A tryptophan on one of the target's helices marks this binding site, lying among methionines beside the open edge of a β-sheet. The target is a bacterial protein containing a thiamine-binding protein domain. Every structure and binding outcome here comes from prediction, and nothing was measured.

Target sequence: MLIQFSMFPVGNKESASAEVAKVIDIIDRSGLPYKLTAMATVVEGEWEEIMNLINKCRLKLRRSNKRIYMVLTMDDRKGAKKRLTGKVQAIENKLKRKIES

Starting minibinder, 84 residues: GGSTFTLESEGPNEVRVVVNIDGSVNHVIVDLTRVWDDDDRLFLRVIRELRRLVRRMRAARSADEMRRIAEDFIRRVREIRAEQ

This is the structural model for those sequences.
Amino acid sequence: MLIQFSMFPVGNKESASAEVAKVIDIIDRSGLPYKLTAMATVVEGEWEEIMNLINKCRLKLRRSNKRIYMVLTMDDRKGAKKRLTGKVQAIENKLKRKIES
Amino acid sequence: GGSTFTLESEGPNEVRVVVNIDGSVNHVIVDLTRVWDDDDRLFLRVIRELRRLVRRMRAARSADEMRRIAEDFIRRVREIRAEQ
């Protein structure tokens, strides 16, 4: 399963990046495969692994913030594995060159 | 071929569900865009409903069944929000 999510506090002016950094640290330490983008983080894993991770991030931000904004997009395809890198690899195979990823 | 449809609820804390059906592969995309309130129980209830949605979509046999499942999910999330 792939999940793309963004999580950050609402109304925080000067420490939004510090709060987002807390989320990224938790994701990195989780051991789950992930890719950080400018807009969101994509994580690969099983439902329980990913939802436990998201809840851990939520609880961390909730310690210092009353209101949290989250966007969550799920891509669940039966039987799919290692999809985090597979989409780029499939495009490179079709184009016969490496692409920036 | 396949079919695609989008179901959206209206109002604050809306949930957007996008279901993408390929005739050979079931592909479910769920887009949750909302501001989460102080009530942590809302988050956990919505996540349980989302798990139920994923299980039902994996077992669905038709686009019409998937549409009904998505509509039920949106209705249940709206009910959970209304209790707050």
């Amino acid at each position: 399963m792939l999940i793309q999510f963004s999580m950050f506090p609402v109304g925080n002016k000067e420490s939004a990046s510090a709060e987002v950094a807390k989320v990224i640290d938790i994701i990195d330490r989780s051991g789950l495969p992930y890719k950080l983008t400018a807009m969101a983080t994509v994580v690969e894993g099983e439902w329980e692994e990913i939802m436990n991770l998201i809840n851990k991030c939520r609880l961390k931000l909730r310690r210092s913030n009353k209101r949290i904004y989250m966007v969550l997009t799920m891509d669940d395809r039966k039987g799919a594995k290692k999809r985090l890198t597979g989409k780029v690899q499939a495009i490179e195979n079709k184009l016969k060159r490496k692409i920036e990823s | 071929g396949g079919s695609t449809f989008t179901l959206e609820s209206e109002g604050p804390n809306e949930v957007r569900v996008v279901v993408n059906i390929d005739g050979s592969v079931n592909h479910v995309i769920v887009d949750l865009t909302r501001v989460w309130d102080d009530d942590d129980r809302l988050f956990l209830r919505v996540i349980r409903e989302l798990r139920r949605l994923v299980r039902r979509m994996r077992a669905a046999r038709s686009a019409d069944e998937m549409r009904r499942i998505a509509e039920d999910f949106i209705r249940r999330v709206r009910e959970i929000r209304a209790e707050q």

The binder's third strand pairs with the target strand running from Ile68 to Asp76. Its first helix lies against the target helix that carries Trp47, Met51, Arg58 and Arg62. Each mutant is made from the current lead, initially the starting design, and compared with it. Replacements always refer to the binder.

## Val35Phe

Val35Phe leaves predicted binding essentially unchanged and is not kept. Valine, on the pairing strand, rests against target Tyr69, whereas phenylalanine finds no lasting partner. New backbone hydrogen bonds to target Leu72 and Met74 elsewhere along the strand may offset the loss.

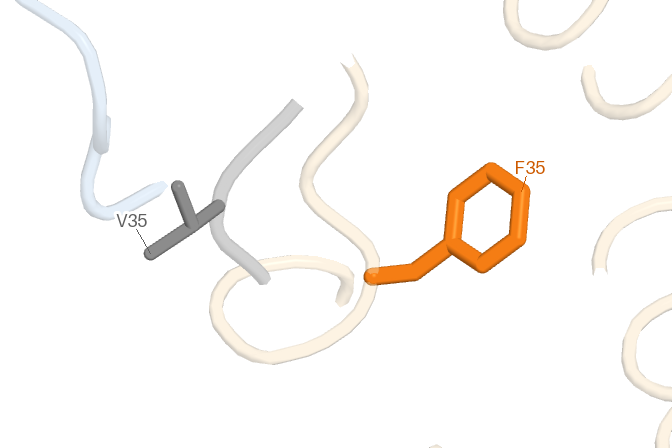
Val35Phe, with the old side chain gray and the new one orange; target residues, blue in other close-ups, are too distant to appear. Only one of the repeated predictions is pictured each time, with dashes for its possible hydrogen bonds; only those that persist from model to model count as bonds in the text.

## Val28Tyr

Val28Tyr is predicted to impair binding and is discarded. The valine backbone hydrogen-bonds to target Asp76, but the mutant cannot be placed reliably on the target. A large aromatic ring may fit this end of the strand less well than a compact, β-branched side chain.

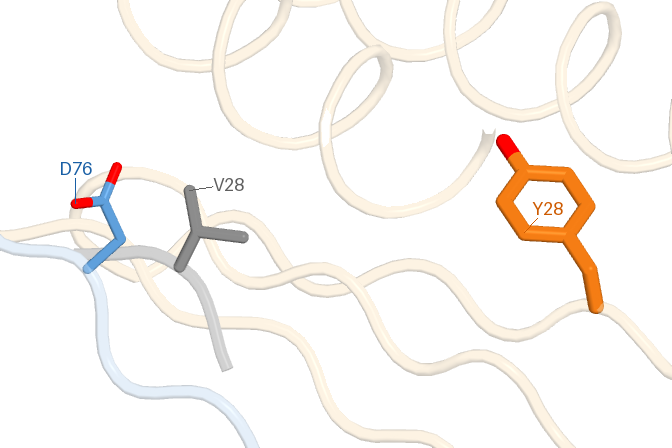
Val28Tyr overlaid on the earlier pose, beside target Asp76.

## Val28Trp, Leu32Pro and Trp36Met

Predicted affinity is lower with Val28Trp, Leu32Pro and Trp36Met together, so the current lead stands. The original residues pair with the backbones of target Asp76, Leu72 and Ile68, respectively, and the mutant has no dependable binding mode. Proline lacks the amide hydrogen used in strand pairing, making it a plausible cause, although its effect is not isolated.

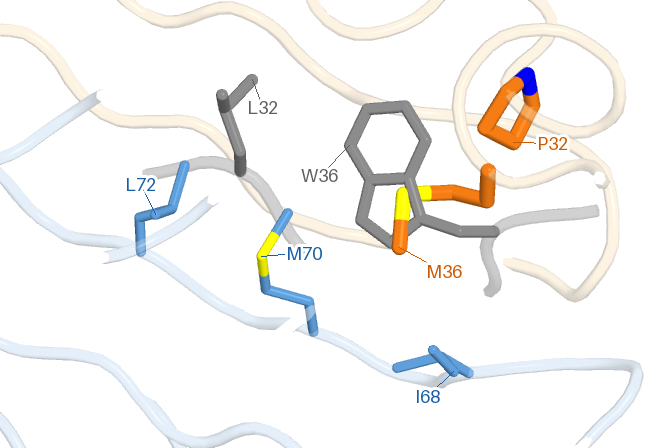
Trp36Met and Leu32Pro with target Ile68, Met70 and Leu72.

## Asp40Glu

Asp40Glu is predicted to be deleterious and is dropped. From the binder's first helix, aspartate forms salt bridges with target Arg58 and Arg62; with glutamate, the modelled complex becomes uncertain. Since the charge is conserved, the result suggests that side-chain length matters here.

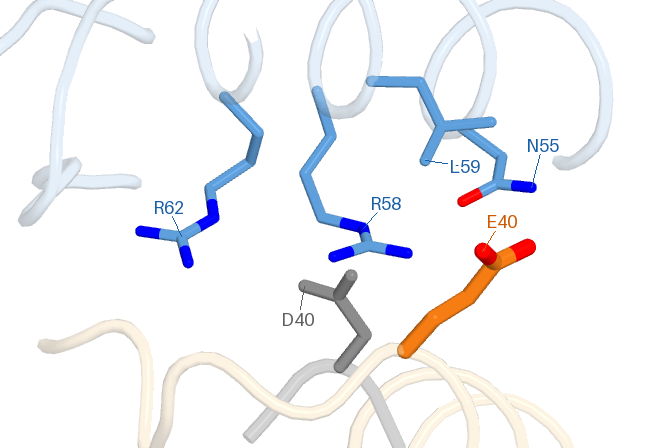
Asp40Glu with target Asn55, Arg58, Leu59 and Arg62.

## Asp38Glu, Ile47Met and Arg51Gly

Combining Asp38Glu, Ile47Met and Arg51Gly improves predicted binding, and this mutant becomes the current lead. Loop residue 38 gives up its salt bridge and hydrogen bond to target Arg62 and only grazes Lys66. In the helix, methionine retains isoleucine's contact with target Met51, while glycine loses arginine's salt bridge to target Glu48 and most of its contact with Trp47. Binder Val25 gains a backbone hydrogen bond to target Lys78.

These changes, mostly losses, do not readily explain the improvement, and no single replacement can be credited.

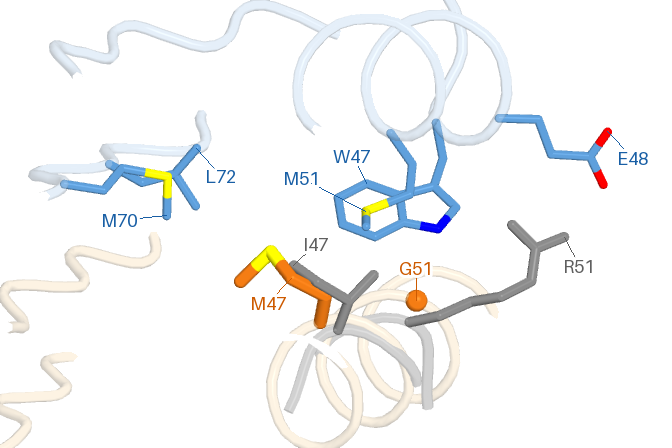
Ile47Met and Arg51Gly with target Trp47, Glu48, Met51, Met70 and Leu72.

## Ile29Tyr

Ile29Tyr is predicted to be neutral and is not retained. Isoleucine on the pairing strand only brushes target Thr73, Met74 and Asp75, and tyrosine only brushes Met74. Hydrogen bonds from binder Val25 and His27 to target Lys78 and Asp75 disappear at no evident cost.

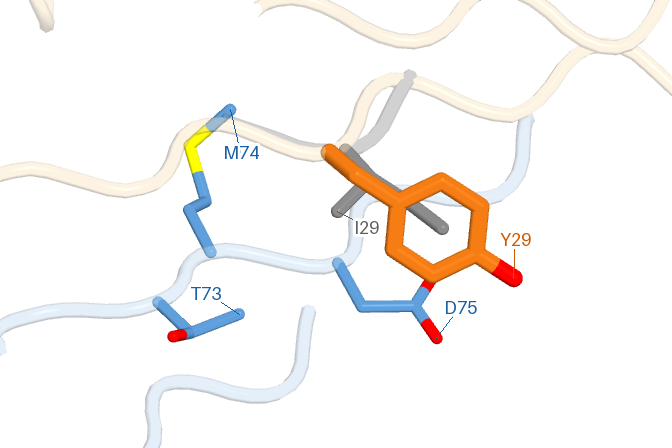
Ile29Tyr with target Thr73, Met74 and Asp75.

## Gly23Pro

With Gly23Pro, predicted affinity is higher, and the replacement joins the current lead. Neither residue makes a persistent target contact from this loop. Elsewhere, binder Trp36 gains packing against target Arg58 and Ile68, and binder Met47 against target Trp47, while binder Val25 and Leu50 lose their contacts with target Lys78 and Met74. Proline restricts backbone motion, so it may act indirectly by stiffening the turn before the pairing strand.

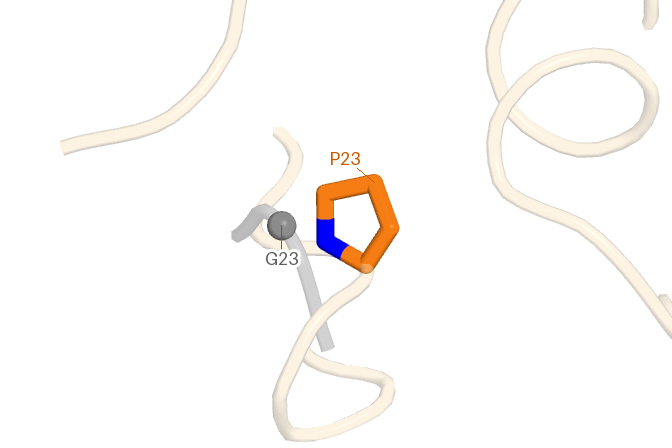
Gly23Pro, with no target residue near enough to be drawn.

## Asp40Arg

Predicted binding is greatly reduced by Asp40Arg, which is rejected. The salt bridges to target Arg58 and Arg62 vanish, and the new arginine scarcely reaches the former. Binder Asp37 picks up a salt bridge to target Arg58, but binder Arg34 loses its backbone pairing with target Met70. Charge repulsion is a likely cause; taken with the glutamate result, this suggests a need for a side chain both short and acidic.

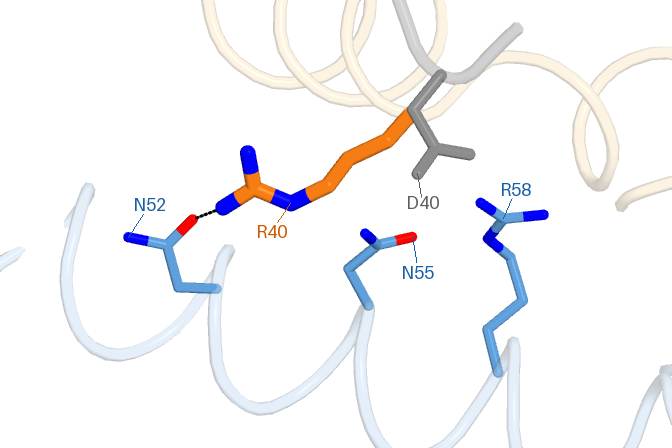
Asp40Arg with target Asn52, Asn55 and Arg58.

## Arg34Leu

Arg34Leu is predicted to improve binding and is carried forward. Both residues make the same backbone hydrogen bond from the strand to target Met70, so direct contacts do not explain the gain. Binder Phe43 now reaches target Met51, while binder Asp37 loses its packing against target Arg67. Leucine may simply suit this methionine-rich neighborhood better than a charged residue.

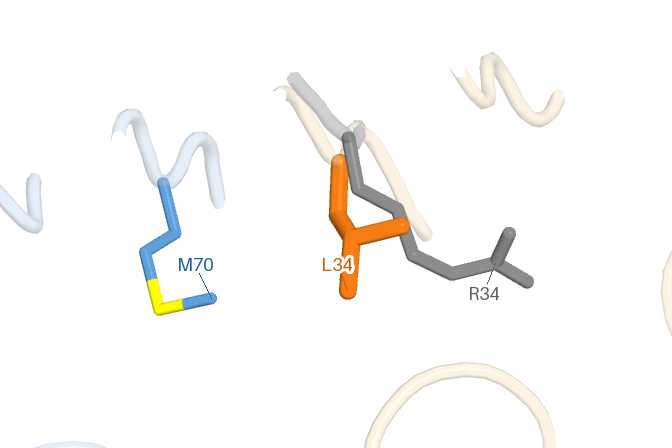
Arg34Leu beside target Met70.

## Thr33Val

Thr33Val makes little difference to predicted affinity and is not adopted. Exchanging a hydroxyl for a methyl group preserves contact with target Tyr69 and adds Val71. Threonine and valine are both β-branched and similar in size, which may make them interchangeable at this strand position.

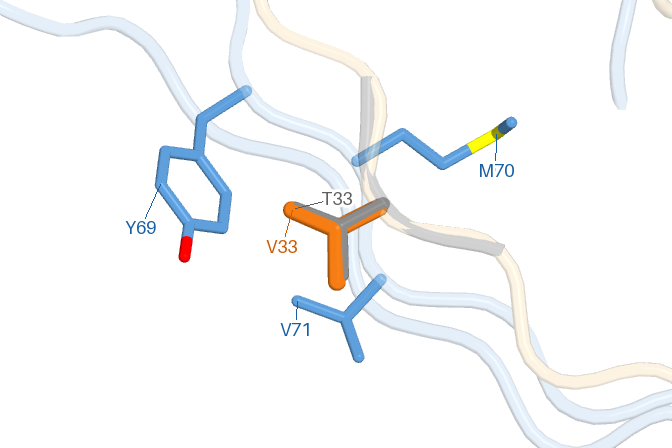
Thr33Val with target Tyr69, Met70 and Val71.

## Phe5Leu, Pro12Ala and Val28Ile

Together, Phe5Leu, Pro12Ala and Val28Ile are predicted to be neutral, leaving the current lead in place. Position 5, in the first strand, has no stable target contact in either form, and loop position 12 keeps its backbone hydrogen bond to target Arg67. Isoleucine preserves pairing with target Asp76 while its packing shifts to Met74. Unlike the aromatic residues tried at position 28, it retains valine's β-branching, which may explain its tolerance.

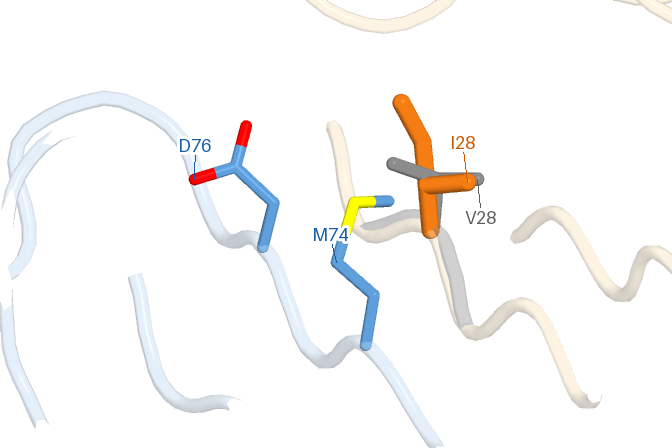
Val28Ile with target Met74 and Asp76.

## Val35Met, Phe43Trp and Leu50His

Predicted binding is about the same with Val35Met, Phe43Trp and Leu50His, and none is kept. On the strand, methionine adds target Val10 to contacts with Arg67 and Tyr69. In the helix, tryptophan covers much the same patch as phenylalanine, trading target Met51 for Asn55, and histidine stays against target Trp47 while reaching Met74. Additional contacts need not raise predicted affinity.

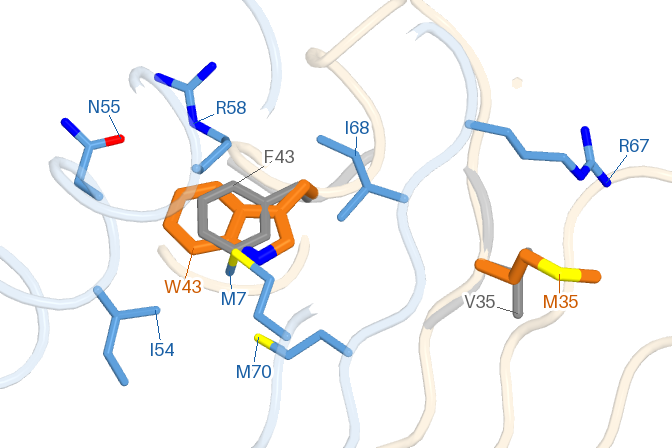
Phe43Trp and Val35Met with target residues including Ile54, Asn55, Arg58, Arg67 and Met70.

## Val30Glu, Leu32Phe and Arg58Ile

The mutant carrying Val30Glu, Leu32Phe and Arg58Ile has much lower predicted affinity and is set aside. In the current lead, Val30 and Leu32 pair with and pack against target Met74 and Leu72, while binder Arg58, on the helix, forms salt bridges with target Glu46 and Asp76. No reliable complex emerges for the mutant. A charge against methionine, crowding by phenylalanine and lost salt bridges could each contribute.

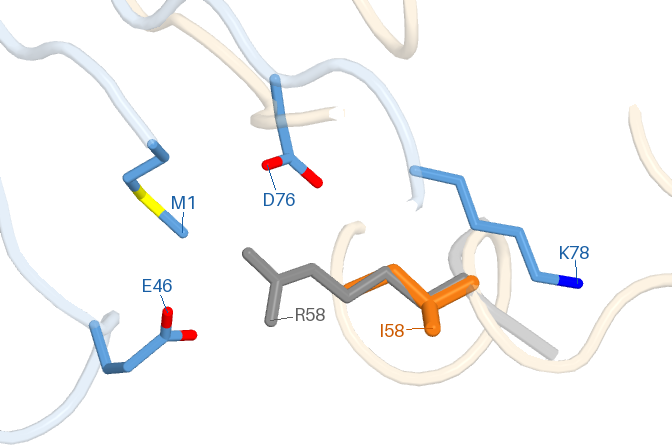
Arg58Ile overlaid on the earlier pose, with target Met1, Glu46, Asp76 and Lys78.

## Glu38Asp

Glu38Asp, which restores the starting residue, is predicted to be neutral, so glutamate stays. Either acid pairs through its backbone with target Lys66, and aspartate adds some packing there. This suggests that the earlier gain involving Asp38Glu owed more to Ile47Met, Arg51Gly or both, although the background has since changed.

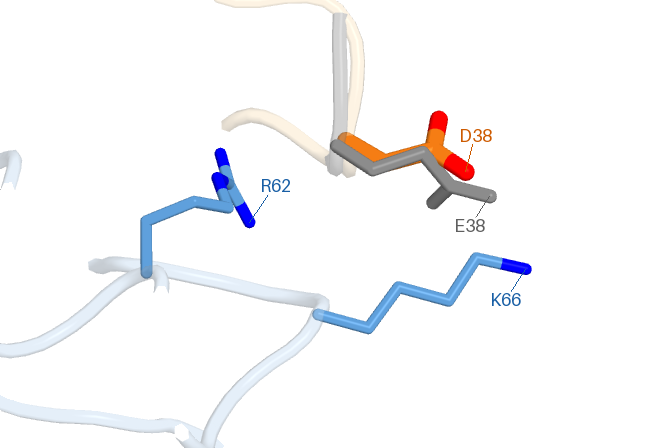
Glu38Asp with target Arg62 and Lys66.

## Leu32Gln, Asp40Leu and Arg58Asn

Leu32Gln, Asp40Leu and Arg58Asn are jointly predicted to impair binding severely and are discarded. The mutant's position on the target is uncertain. Glutamine puts a polar group where leucine met target Leu72, leucine removes the charge facing target Arg58 and Arg62, and asparagine removes the charge facing target Glu46 and Asp76. Earlier single replacements make position 40 a suspect, but the effects cannot be separated.

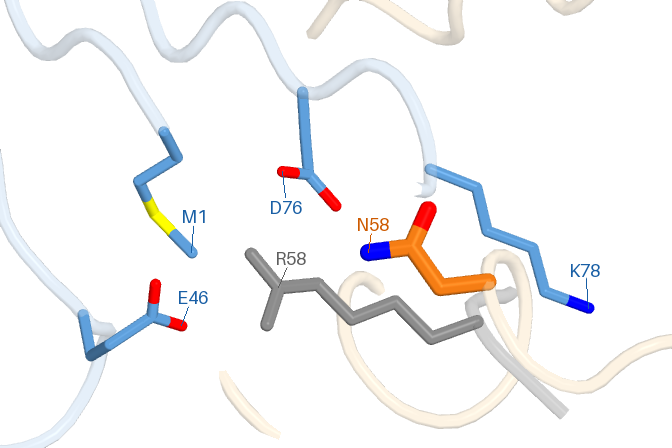
Arg58Asn overlaid on the earlier pose, with target Met1, Glu46, Asp76 and Lys78.

## Leu50Glu

Leu50Glu leaves predicted binding effectively unchanged and is not carried forward. Glutamate lies against target Trp47 as leucine does, while binder Met47 and Val54 gain contacts with target Leu72 and Trp47, respectively. With histidine also tolerated in combination, this helix position appears permissive.

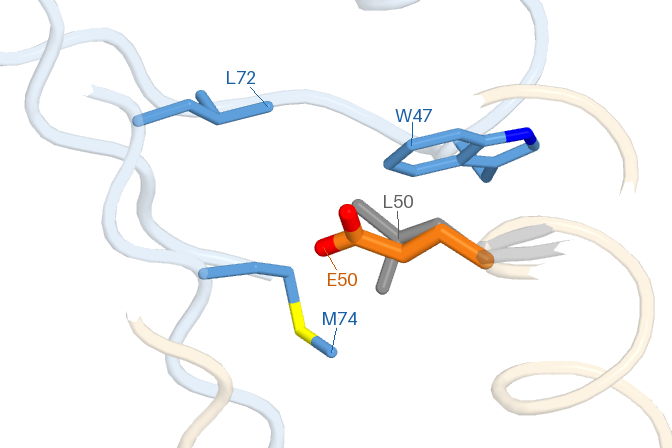
Leu50Glu with target Trp47, Leu72 and Met74.

## The resulting design

The best design carries Gly23Pro, Arg34Leu, Asp38Glu, Ile47Met and Arg51Gly, and its predicted binding is greatly improved over the start.

Final sequence: GGSTFTLESEGPNEVRVVVNIDPSVNHVIVDLTLVWDEDDRLFLRVMRELGRLVRRMRAARSADEMRRIAEDFIRRVREIRAEQ

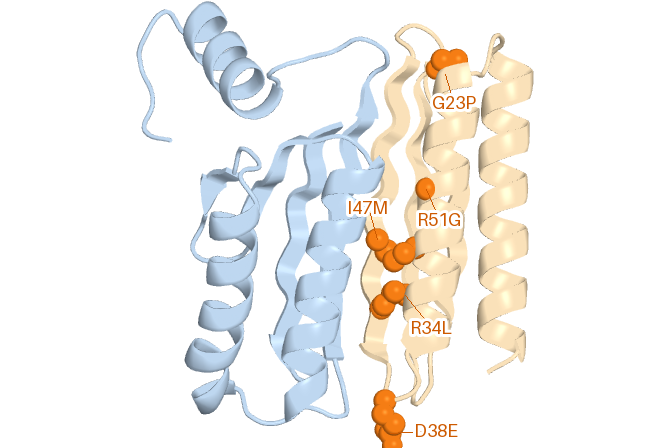
The final complex, with the target pale blue, the binder pale orange and side chains that differ from the start as orange spheres.

The predictions favor a binder that extends the target's sheet through the backbones of residues 26, 28, 30, 32, 34 and 36. Valine or isoleucine suits position 28, and leucine is preferred to arginine at 34. Val30, Leu32 and Trp36 supply hydrophobic packing and seem worth preserving, although they were replaced only in combinations. Proline is favored at 23, in the preceding loop.

On the helix, the clearest preference is for aspartate at 40, facing target Arg58 and Arg62. An aromatic residue at 43 and methionine at 47 cover the hydrophobic surface formed by target Trp47, Met51, Ile54 and Met70, and binder Arg58 complements target Glu46 and Asp76. Binder positions 29, 33, 35, 38 and 50 allow some variety. The predictions argue against lengthening Asp40 or reversing its charge, against aromatic bulk at 28 and, less certainly, against proline in the pairing strand, polar side chains at 30 or 32, and loss of the binder's positive charge at 58.